# Shaping an antibody against a helix-turn-helix protein

The target is a helix-turn-helix domain-containing protein from Gammaproteobacteria. The site runs from its first helix through a short loop into the next helix, with nearby helices contributing.

Target sequence: MSNQESYLRLLSESGLTQAQSAELITAVTQRPCSVRTVRSWLADSTKPSARPCPDWAIAALTKGITELSNT

Starting antibody Fv: VH: EVQLQQSGAELVKPGASVKLSCTASGFDITELNMHWVKQRPEKGLEWIGRIYALLDIAKYDPKFQDKATITADTSSNTAYLQLSSLTSEDTAVYYCAGETDEGFAYWGQGTTLTVSS VL: DIQMTQSPASLSASVGETVTITCRASGNVLNWVAWYQQKQGKSPQLLVYNANNLADGVPSRFSGSGSGTQYSLKINSLQPEDFGSYYCQHSAGLRITFGGGTKLEIK

Predicted complex (target, then binder):
């Protein structure tokens, strides 16, 4: 499963929007993550705006979702 | 330009099932979560659940897990709410809504369901 | 499981007045709070998202504020078209929850 597919599945399972996932990643990593960056990770690979979704984004989003579930 | 068009009013008997529809125009339902909301006057707005149509993943409020089934048909750009084992408690207006980064920005006009013997 | 306790349940006010509706979350909701207006016989419409952002097309007399567990919708200089029902919503996470609503009536 690609990181893009993993990211989309995390959104679907959690119900977070792309903007909310960027906010959660920011909270987890303590570094800015914009919704524009998330959109670039999820863009069709043929588009010039597309960027590979990094492993750390999957880890950060997973951690943030887990922490939301524990509250 | 964006529109969610819901199916027409339903009058059904207790114990039956019904399937309500919500057809989107002006956007692709695979781009966002589609939600269903129940409204009875005494209860206000109640969230039923959502579907992420691209992956066919639906999630429900626990109160509706044994009542509702949310599905989507991406080829017709339509979300569905099926309600089973209908009782008088299911009499309500049902809304579909599309969730953008700005919350539930798109709403259908509502479908009135009346469950009456 | 976040509950949203909205108050007051009903409110009477005159055109030109300023009113405030409040919503208390049972836990920290990270400013993921939205506000909706619903006029009689119509669908809800989004007014405010993420606690304090106005949705497109919403008049500037509406504003949202709050953090943590306390959130407010303020309507300055009420207009005749502002009367109706208002709902807060916890707008993220595994479950979406709405406040009980506030019916705003003309005095």
């Amino acid at each position: 499963m690609s990181n893009q597919e993993s990211y989309l599945r995390l959104l679907s399972e959690s119900g977070l929007t792309q903007a909310q996932s960027a906010e959660l990643i920011t909270a987890v990593t303590q570094r800015p993550c914009s919704v524009r960056t998330v959109r670039s990770w999820l863009a069709d690979s043929t588009k010039p705006s597309a960027r590979p979704c990094p492993d750390w984004a999957i880890a950060a989003l997973t951690k943030g979702i887990t922490e939301l579930s524990n509250t | 330009e964006v529109q969610l068009q819901q199916s027409g009013a339903e009058l059904v008997k207790p114990g039956a099932s019904v399937k309500l529809s919500c057809t989107a125009s002006g956007f692709d339902i695979t781009e966002l979560n589609m939600h269903w909301v129940k409204q009875r006057p005494e209860k206000g707005l109640e969230w039923i659940g959502r579907i992420y149509a691209l992956l066919d993943i639906a999630k429900y409020d626990p109160k509706f897990q044994d009542k509702a089934t949310i599905t989507a048909d991406t080829s017709s750009n339509t979300a569905y709410l099926q309600l089973s084992s209908l009782t008088s408690e299911d009499t309500a207006v049902y809304y579909c809504a599309g969730e953008t980064d700005e919350g539930f920005a798109y709403w259908g006009q509502g479908t009135t369901l009346t469950v009456s013997s | 499981d976040i509950q949203m306790t909205q108050s007051p349940a009903s409110l009477s006010a005159s055109v030109g007045e300023t009113v405030t509706i409040t919503c208390r979350a049972s836990g920290n909701v990270l400013n993921w709070v939205a506000w909706y207006q619903q006029k009689q016989g119509k669908s809800p419409q989004l007014l405010v998202y993420n606690a304090n952002n106005l949705a497109d097309g919403v008049p500037s007399r509406f504003s949202g504020s709050g953090s943590g567990t306390q959130y407010s919708l303020k309507i300055n200089s009420l207009q005749p078209e502002d009367f109706g029902s208002y709902y807060c919503q916890h707008s993220a996470g595994l479950r979406i929850t709405f406040g009980g609503g506030t019916k705003l009536e003309i005095k």

All structures and binding effects here are computed estimates that no experiment has tested. H: and L: mark the antibody's heavy and light chains, each numbered sequentially; unprefixed residues belong to the target. Each mutant is built from and compared with the running best, initially the starting design.

## CDR-H2 and its neighbors

What does H:R50E + H:I57L do?

Prediction: The modelled interface deteriorates sharply. Originally, H:R50 only grazes S12 through G15, while H:I57 rests against S12 and E13. The mutant has no reliable pose, so its contacts are unknown, but a negative charge near E13 could be repulsive.

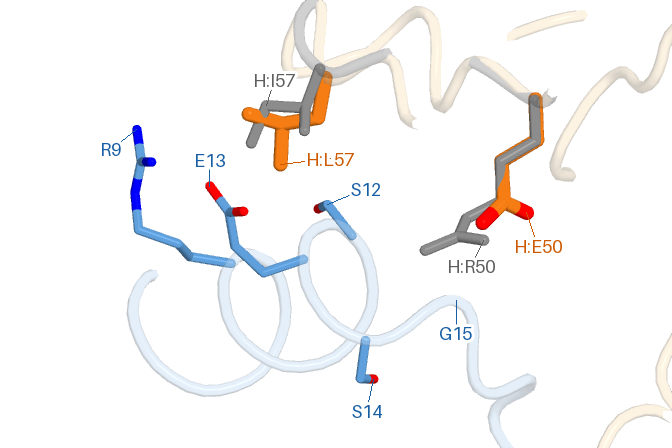
H:R50E + H:I57L overlaid on the earlier pose near R9 and S12–G15, with old side chains gray, new ones orange and target residues blue. These views use one predicted model apiece and draw its polar contacts as dashes; the description keeps to bonds found in a majority of the models.

How does H:R50L + L:S91T fare?

Prediction: It is computed to be unfavorable. Leucine removes the positive charge near E13, and threonine adds a branch where the L:S91 backbone hydrogen-bonds to Q20. With the binding mode uncertain, neither change can be singled out.

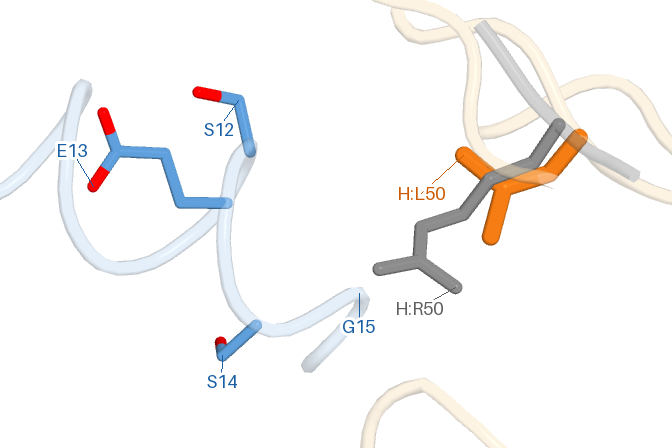
H:R50L beside S12, E13, S14 and G15.

What about H:I57K + L:W32Y?

Prediction: The pair is predicted to be very harmful. In CDR-L1, L:W32 lies against L16, Q20 and L68 and hydrogen-bonds to E23. Tyrosine may cover this patch less well, and lysine replaces a compact hydrophobic contact at H:57. No dependable pose confirms either explanation.

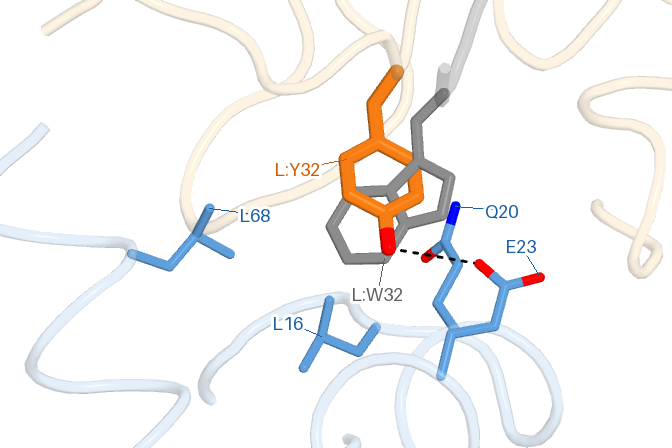
L:W32Y with L16, Q20, E23 and L68.

What follows from H:R50Q + H:D101L?

Prediction: The outcome is strongly unfavorable. In CDR-H3, H:D101 forms a salt bridge with R39 and a hydrogen bond to the A19 backbone. Leucine's side chain can make neither, though H:R50 loses its charge too and the mutant's placement is unresolved.

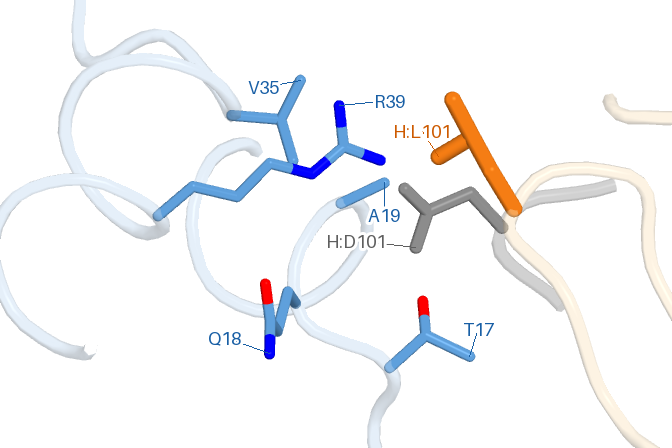
H:D101L overlaid on the earlier pose near T17, Q18, A19, V35 and R39.

## The light chain and the G15 loop

What is the effect of L:W32N + L:G93L?

Prediction: The modelled interface deteriorates greatly, leaving no trustworthy pose. Asparagine gives up tryptophan's broad ring, while leucine adds bulk where L:G93 skims S14 and G15. Lost coverage and crowding are both plausible.

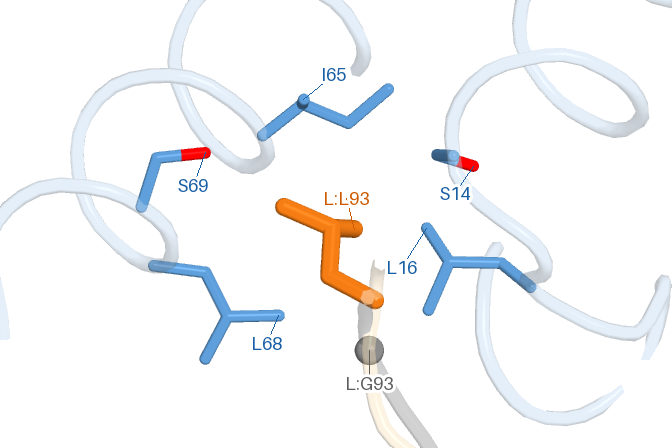
L:G93L among S14, L16, I65, L68 and S69.

How does H:R50P + L:G93A compare?

Prediction: It is predicted to be very harmful, and the complex is poorly defined. Both original residues only brush the S14–G15 region. Proline and alanine each restrict the backbone more than the residues they replace, which might distort the loops.

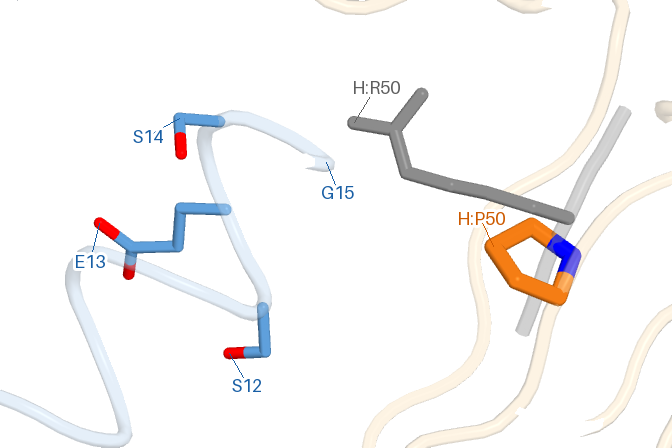
H:R50P next to S12, E13, S14 and G15.

What happens with H:N33D + H:I57T?

Prediction: This pair is computed to be highly unfavorable. H:N33, in CDR-H1, has only a glancing contact with G15. Aspartate may bury a charge there, and threonine offers S12 and E13 less hydrophobic surface, but the pose is too uncertain to tell.

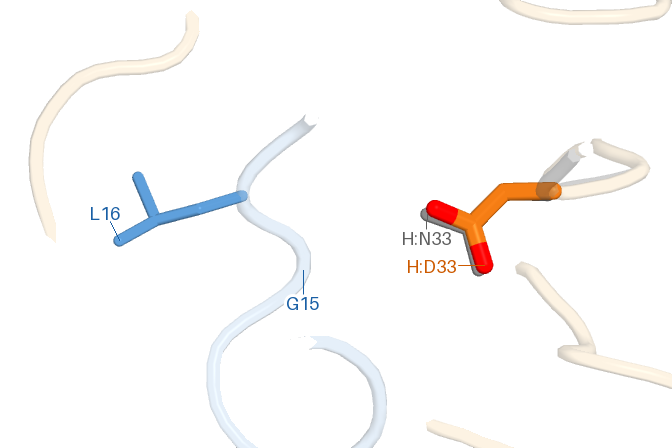
H:N33D overlaid on the earlier pose beside G15 and L16.

What does L:A92R + L:L94I bring?

Prediction: The modelled interface improves greatly, and this mutant becomes the running best. In CDR-L3, L:A92 hardly reaches L16 and Q20. Arginine extends to the target's C-terminus, lying against L68 and hydrogen-bonding to the L68 and T71 backbones and the T71 side chain. L:I94 keeps leucine's contact with S14, and the L:S91 side chain gains a hydrogen bond to Q20. Arginine's reach is a likely explanation, though its effect is not isolated.

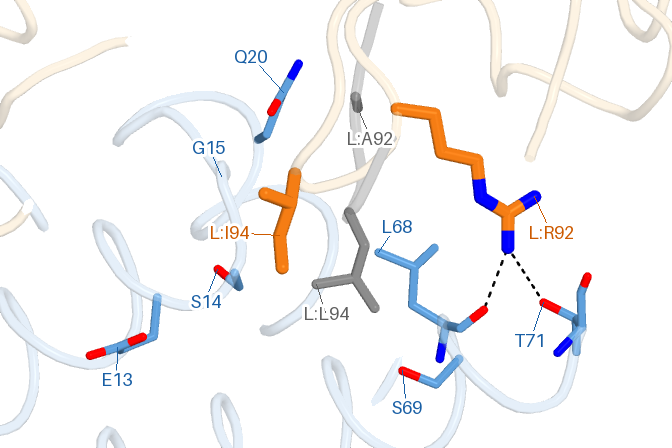
L:A92R + L:L94I with E13, S14, G15, Q20, L68, S69 and T71.

## The first helix and CDR-L3

What comes of H:Y52H + H:L55V?

Prediction: The pair is predicted to be helpful and is carried forward. H:Y52 presses against L8 and S12, whereas histidine only grazes them. H:V55 keeps R9 but gives up leucine's contact with L8, and H:I57 gains contact with E13. The contacts do not readily explain the gain; smaller side chains may let CDR-H2 settle more comfortably.

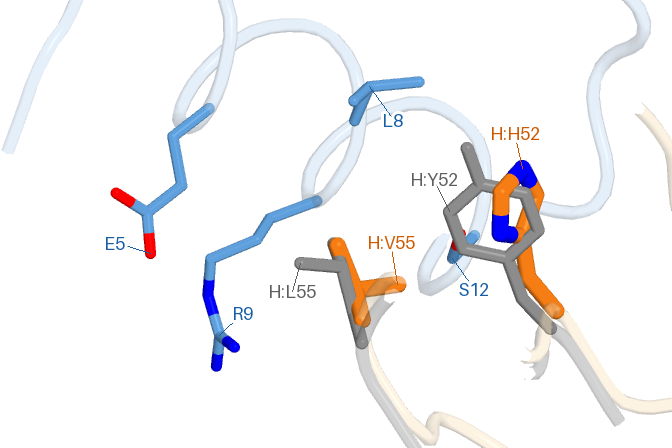
H:Y52H + H:L55V facing E5, L8, R9 and S12.

Where does H:V55L + L:R92K lead?

Prediction: The modelled interface deteriorates, so the running best stands. Lysine still touches L68 and hydrogen-bonds to T71, but loses arginine's bonds to the target backbone, perhaps because it has fewer donor groups. H:L55 regains L8 and H:H52 meets S12, while H:I57 loses R9. Either change could be responsible.

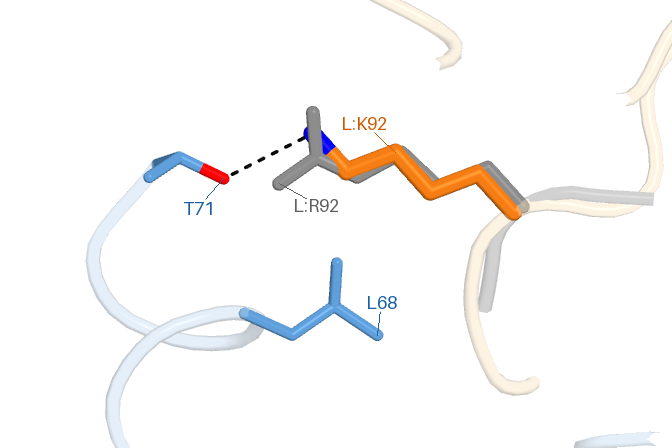
L:R92K beside L68 and T71.

How does L:S91K + L:I94S perform?

Prediction: It is computed to be strongly unfavorable. Lysine still hydrogen-bonds to Q20 and adds a bond to the G15 backbone, but serine largely abandons isoleucine's contact with S14. Elsewhere, H:R50 bonds to the E13 backbone, while L:W32 loses packing against E23, L:R92 against L68 and H:V55 against R9. The new hydrogen bonds apparently cannot offset the looser fit.

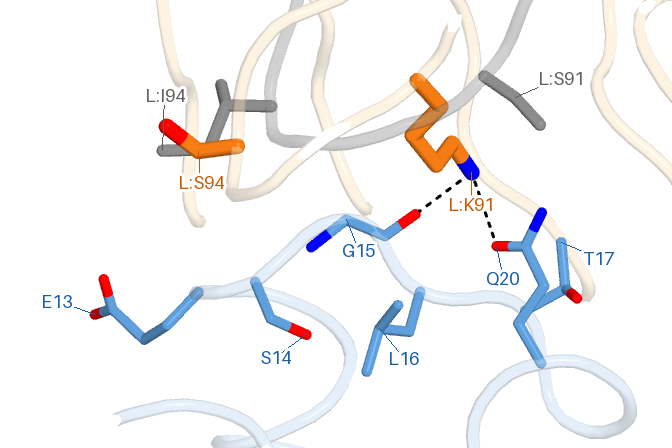
L:S91K + L:I94S with E13 through T17 and Q20.

## The heavy-chain loops

What results from H:D101E + H:F104L?

Prediction: The pair is computed to be favorable and joins the running best. Glutamate keeps the R39 salt bridge and exchanges aspartate's A19 contacts for packing against V35. Neither residue at H:104 steadily touches the target. H:E31 gains a salt bridge with K47, and H:H52 and H:L54 meet L8, although L:R92 loses packing against L68. The longer acid, the change at H:104 or both may reseat the heavy chain.

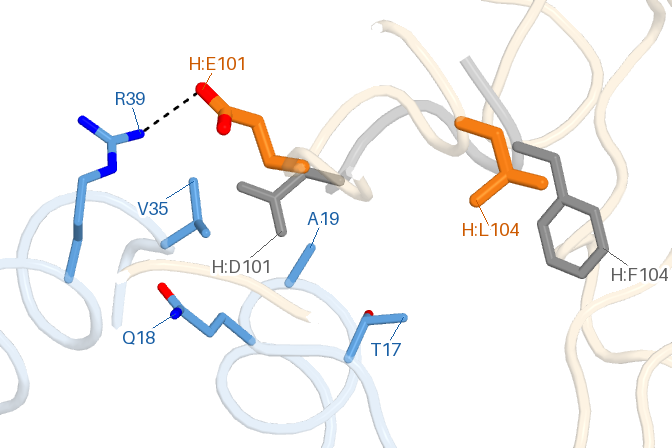
H:D101E + H:F104L with T17, Q18, A19, V35 and R39.

What does H:N33S + H:A58T do?

Prediction: The modelled interface deteriorates markedly. Neither position has a steady target contact before or after, so the effect is probably indirect. H:D28 comes near the like-charged D44, and L:I94 loses contact with E13, suggesting a shifted fit.

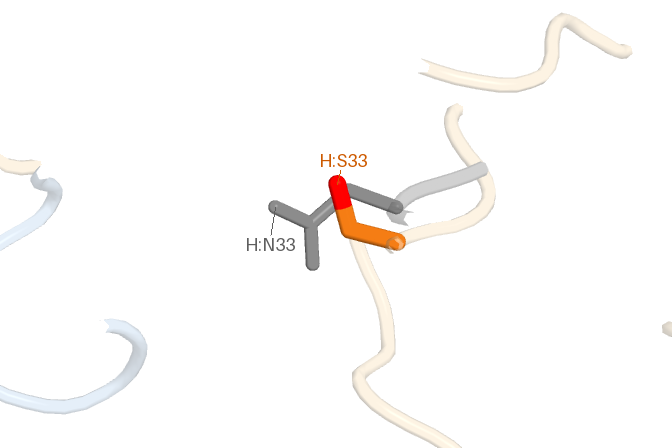
H:N33S, with no target residue close enough to be drawn.

How does H:L54G + H:V55L turn out?

Prediction: It is predicted to be very harmful. Glycine removes the H:L54 contact with L8, while H:L55 touches L8 and R9 just as valine does. H:R50 gains a hydrogen bond to the S12 backbone. Reduced hydrophobic cover on L8 may contribute, alongside the extra bulk at H:55.

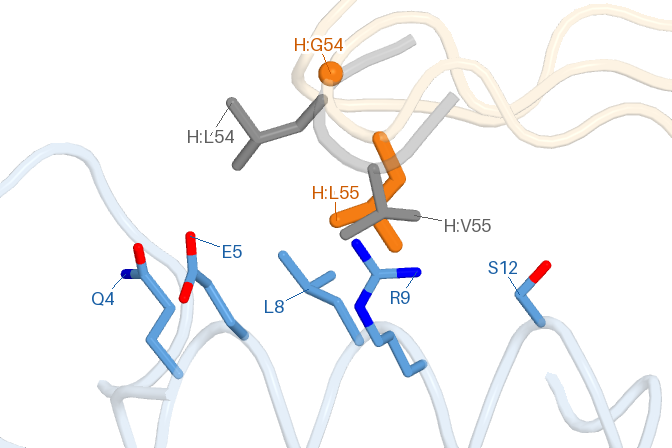
H:L54G + H:V55L facing Q4, E5, L8, R9 and S12.

What about H:V55L + L:A55E?

Prediction: The result is strongly unfavorable. H:L55 retains L8 and R9, but H:L54 loses L8, and H:I57 loses R9 and S12. L:55, in CDR-L2, has no steady target contact as either residue. Leucine may displace its neighbors, which would fit the setback in every mutant that restores it, although it is never tested alone.

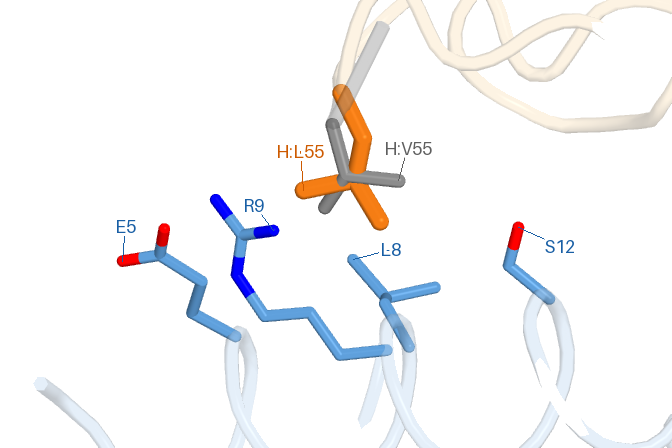
H:V55L near E5, L8, R9 and S12.

## The whole interface

The overall best carries H:Y52H + H:L55V + H:D101E + H:F104L + L:A92R + L:L94I. It is predicted to be far better than the start, with a confidently modelled interface.

Final sequence: VH: EVQLQQSGAELVKPGASVKLSCTASGFDITELNMHWVKQRPEKGLEWIGRIHALVDIAKYDPKFQDKATITADTSSNTAYLQLSSLTSEDTAVYYCAGETEEGLAYWGQGTTLTVSS VL: DIQMTQSPASLSASVGETVTITCRASGNVLNWVAWYQQKQGKSPQLLVYNANNLADGVPSRFSGSGSGTQYSLKINSLQPEDFGSYYCQHSRGIRITFGGGTKLEIK

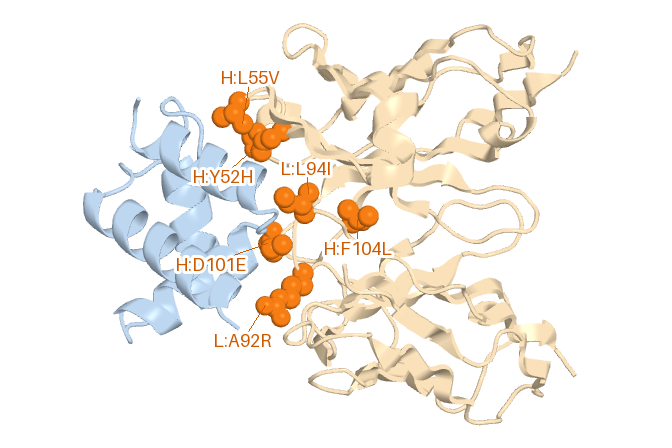
The final complex, with the target pale blue, the antibody pale orange and side chains that differ from the start as orange spheres.

Because all changes come in pairs, the preferences at single positions are inferences. Along the first helix, the predictions favor a compact, largely hydrophobic surface: H:H52, H:L54, H:V55 and H:I57 cover L8, R9 and S12. They also favor complementary charges, with H:K59 meeting E13, H:E101 meeting R39 and H:E31 meeting K47.

On the light chain, the predictions favor a broad aromatic ring at L:32, where tryptophan spans L16, Q20, E23 and L68. They prefer a small hydrogen-bonding residue at L:91 for Q20, arginine's long reach at L:92 for the C-terminus, and a branched hydrophobic side chain at L:94 beside E13.

The predictions discourage restoring leucine at H:55, removing the acid at H:101, and shrinking L:W32, H:L54 or L:I94. They also favor leaving H:I57, H:R50, H:N33 and L:G93 alone. Even where these residues make little direct contact, every mutant that replaces one is predicted to fare worse.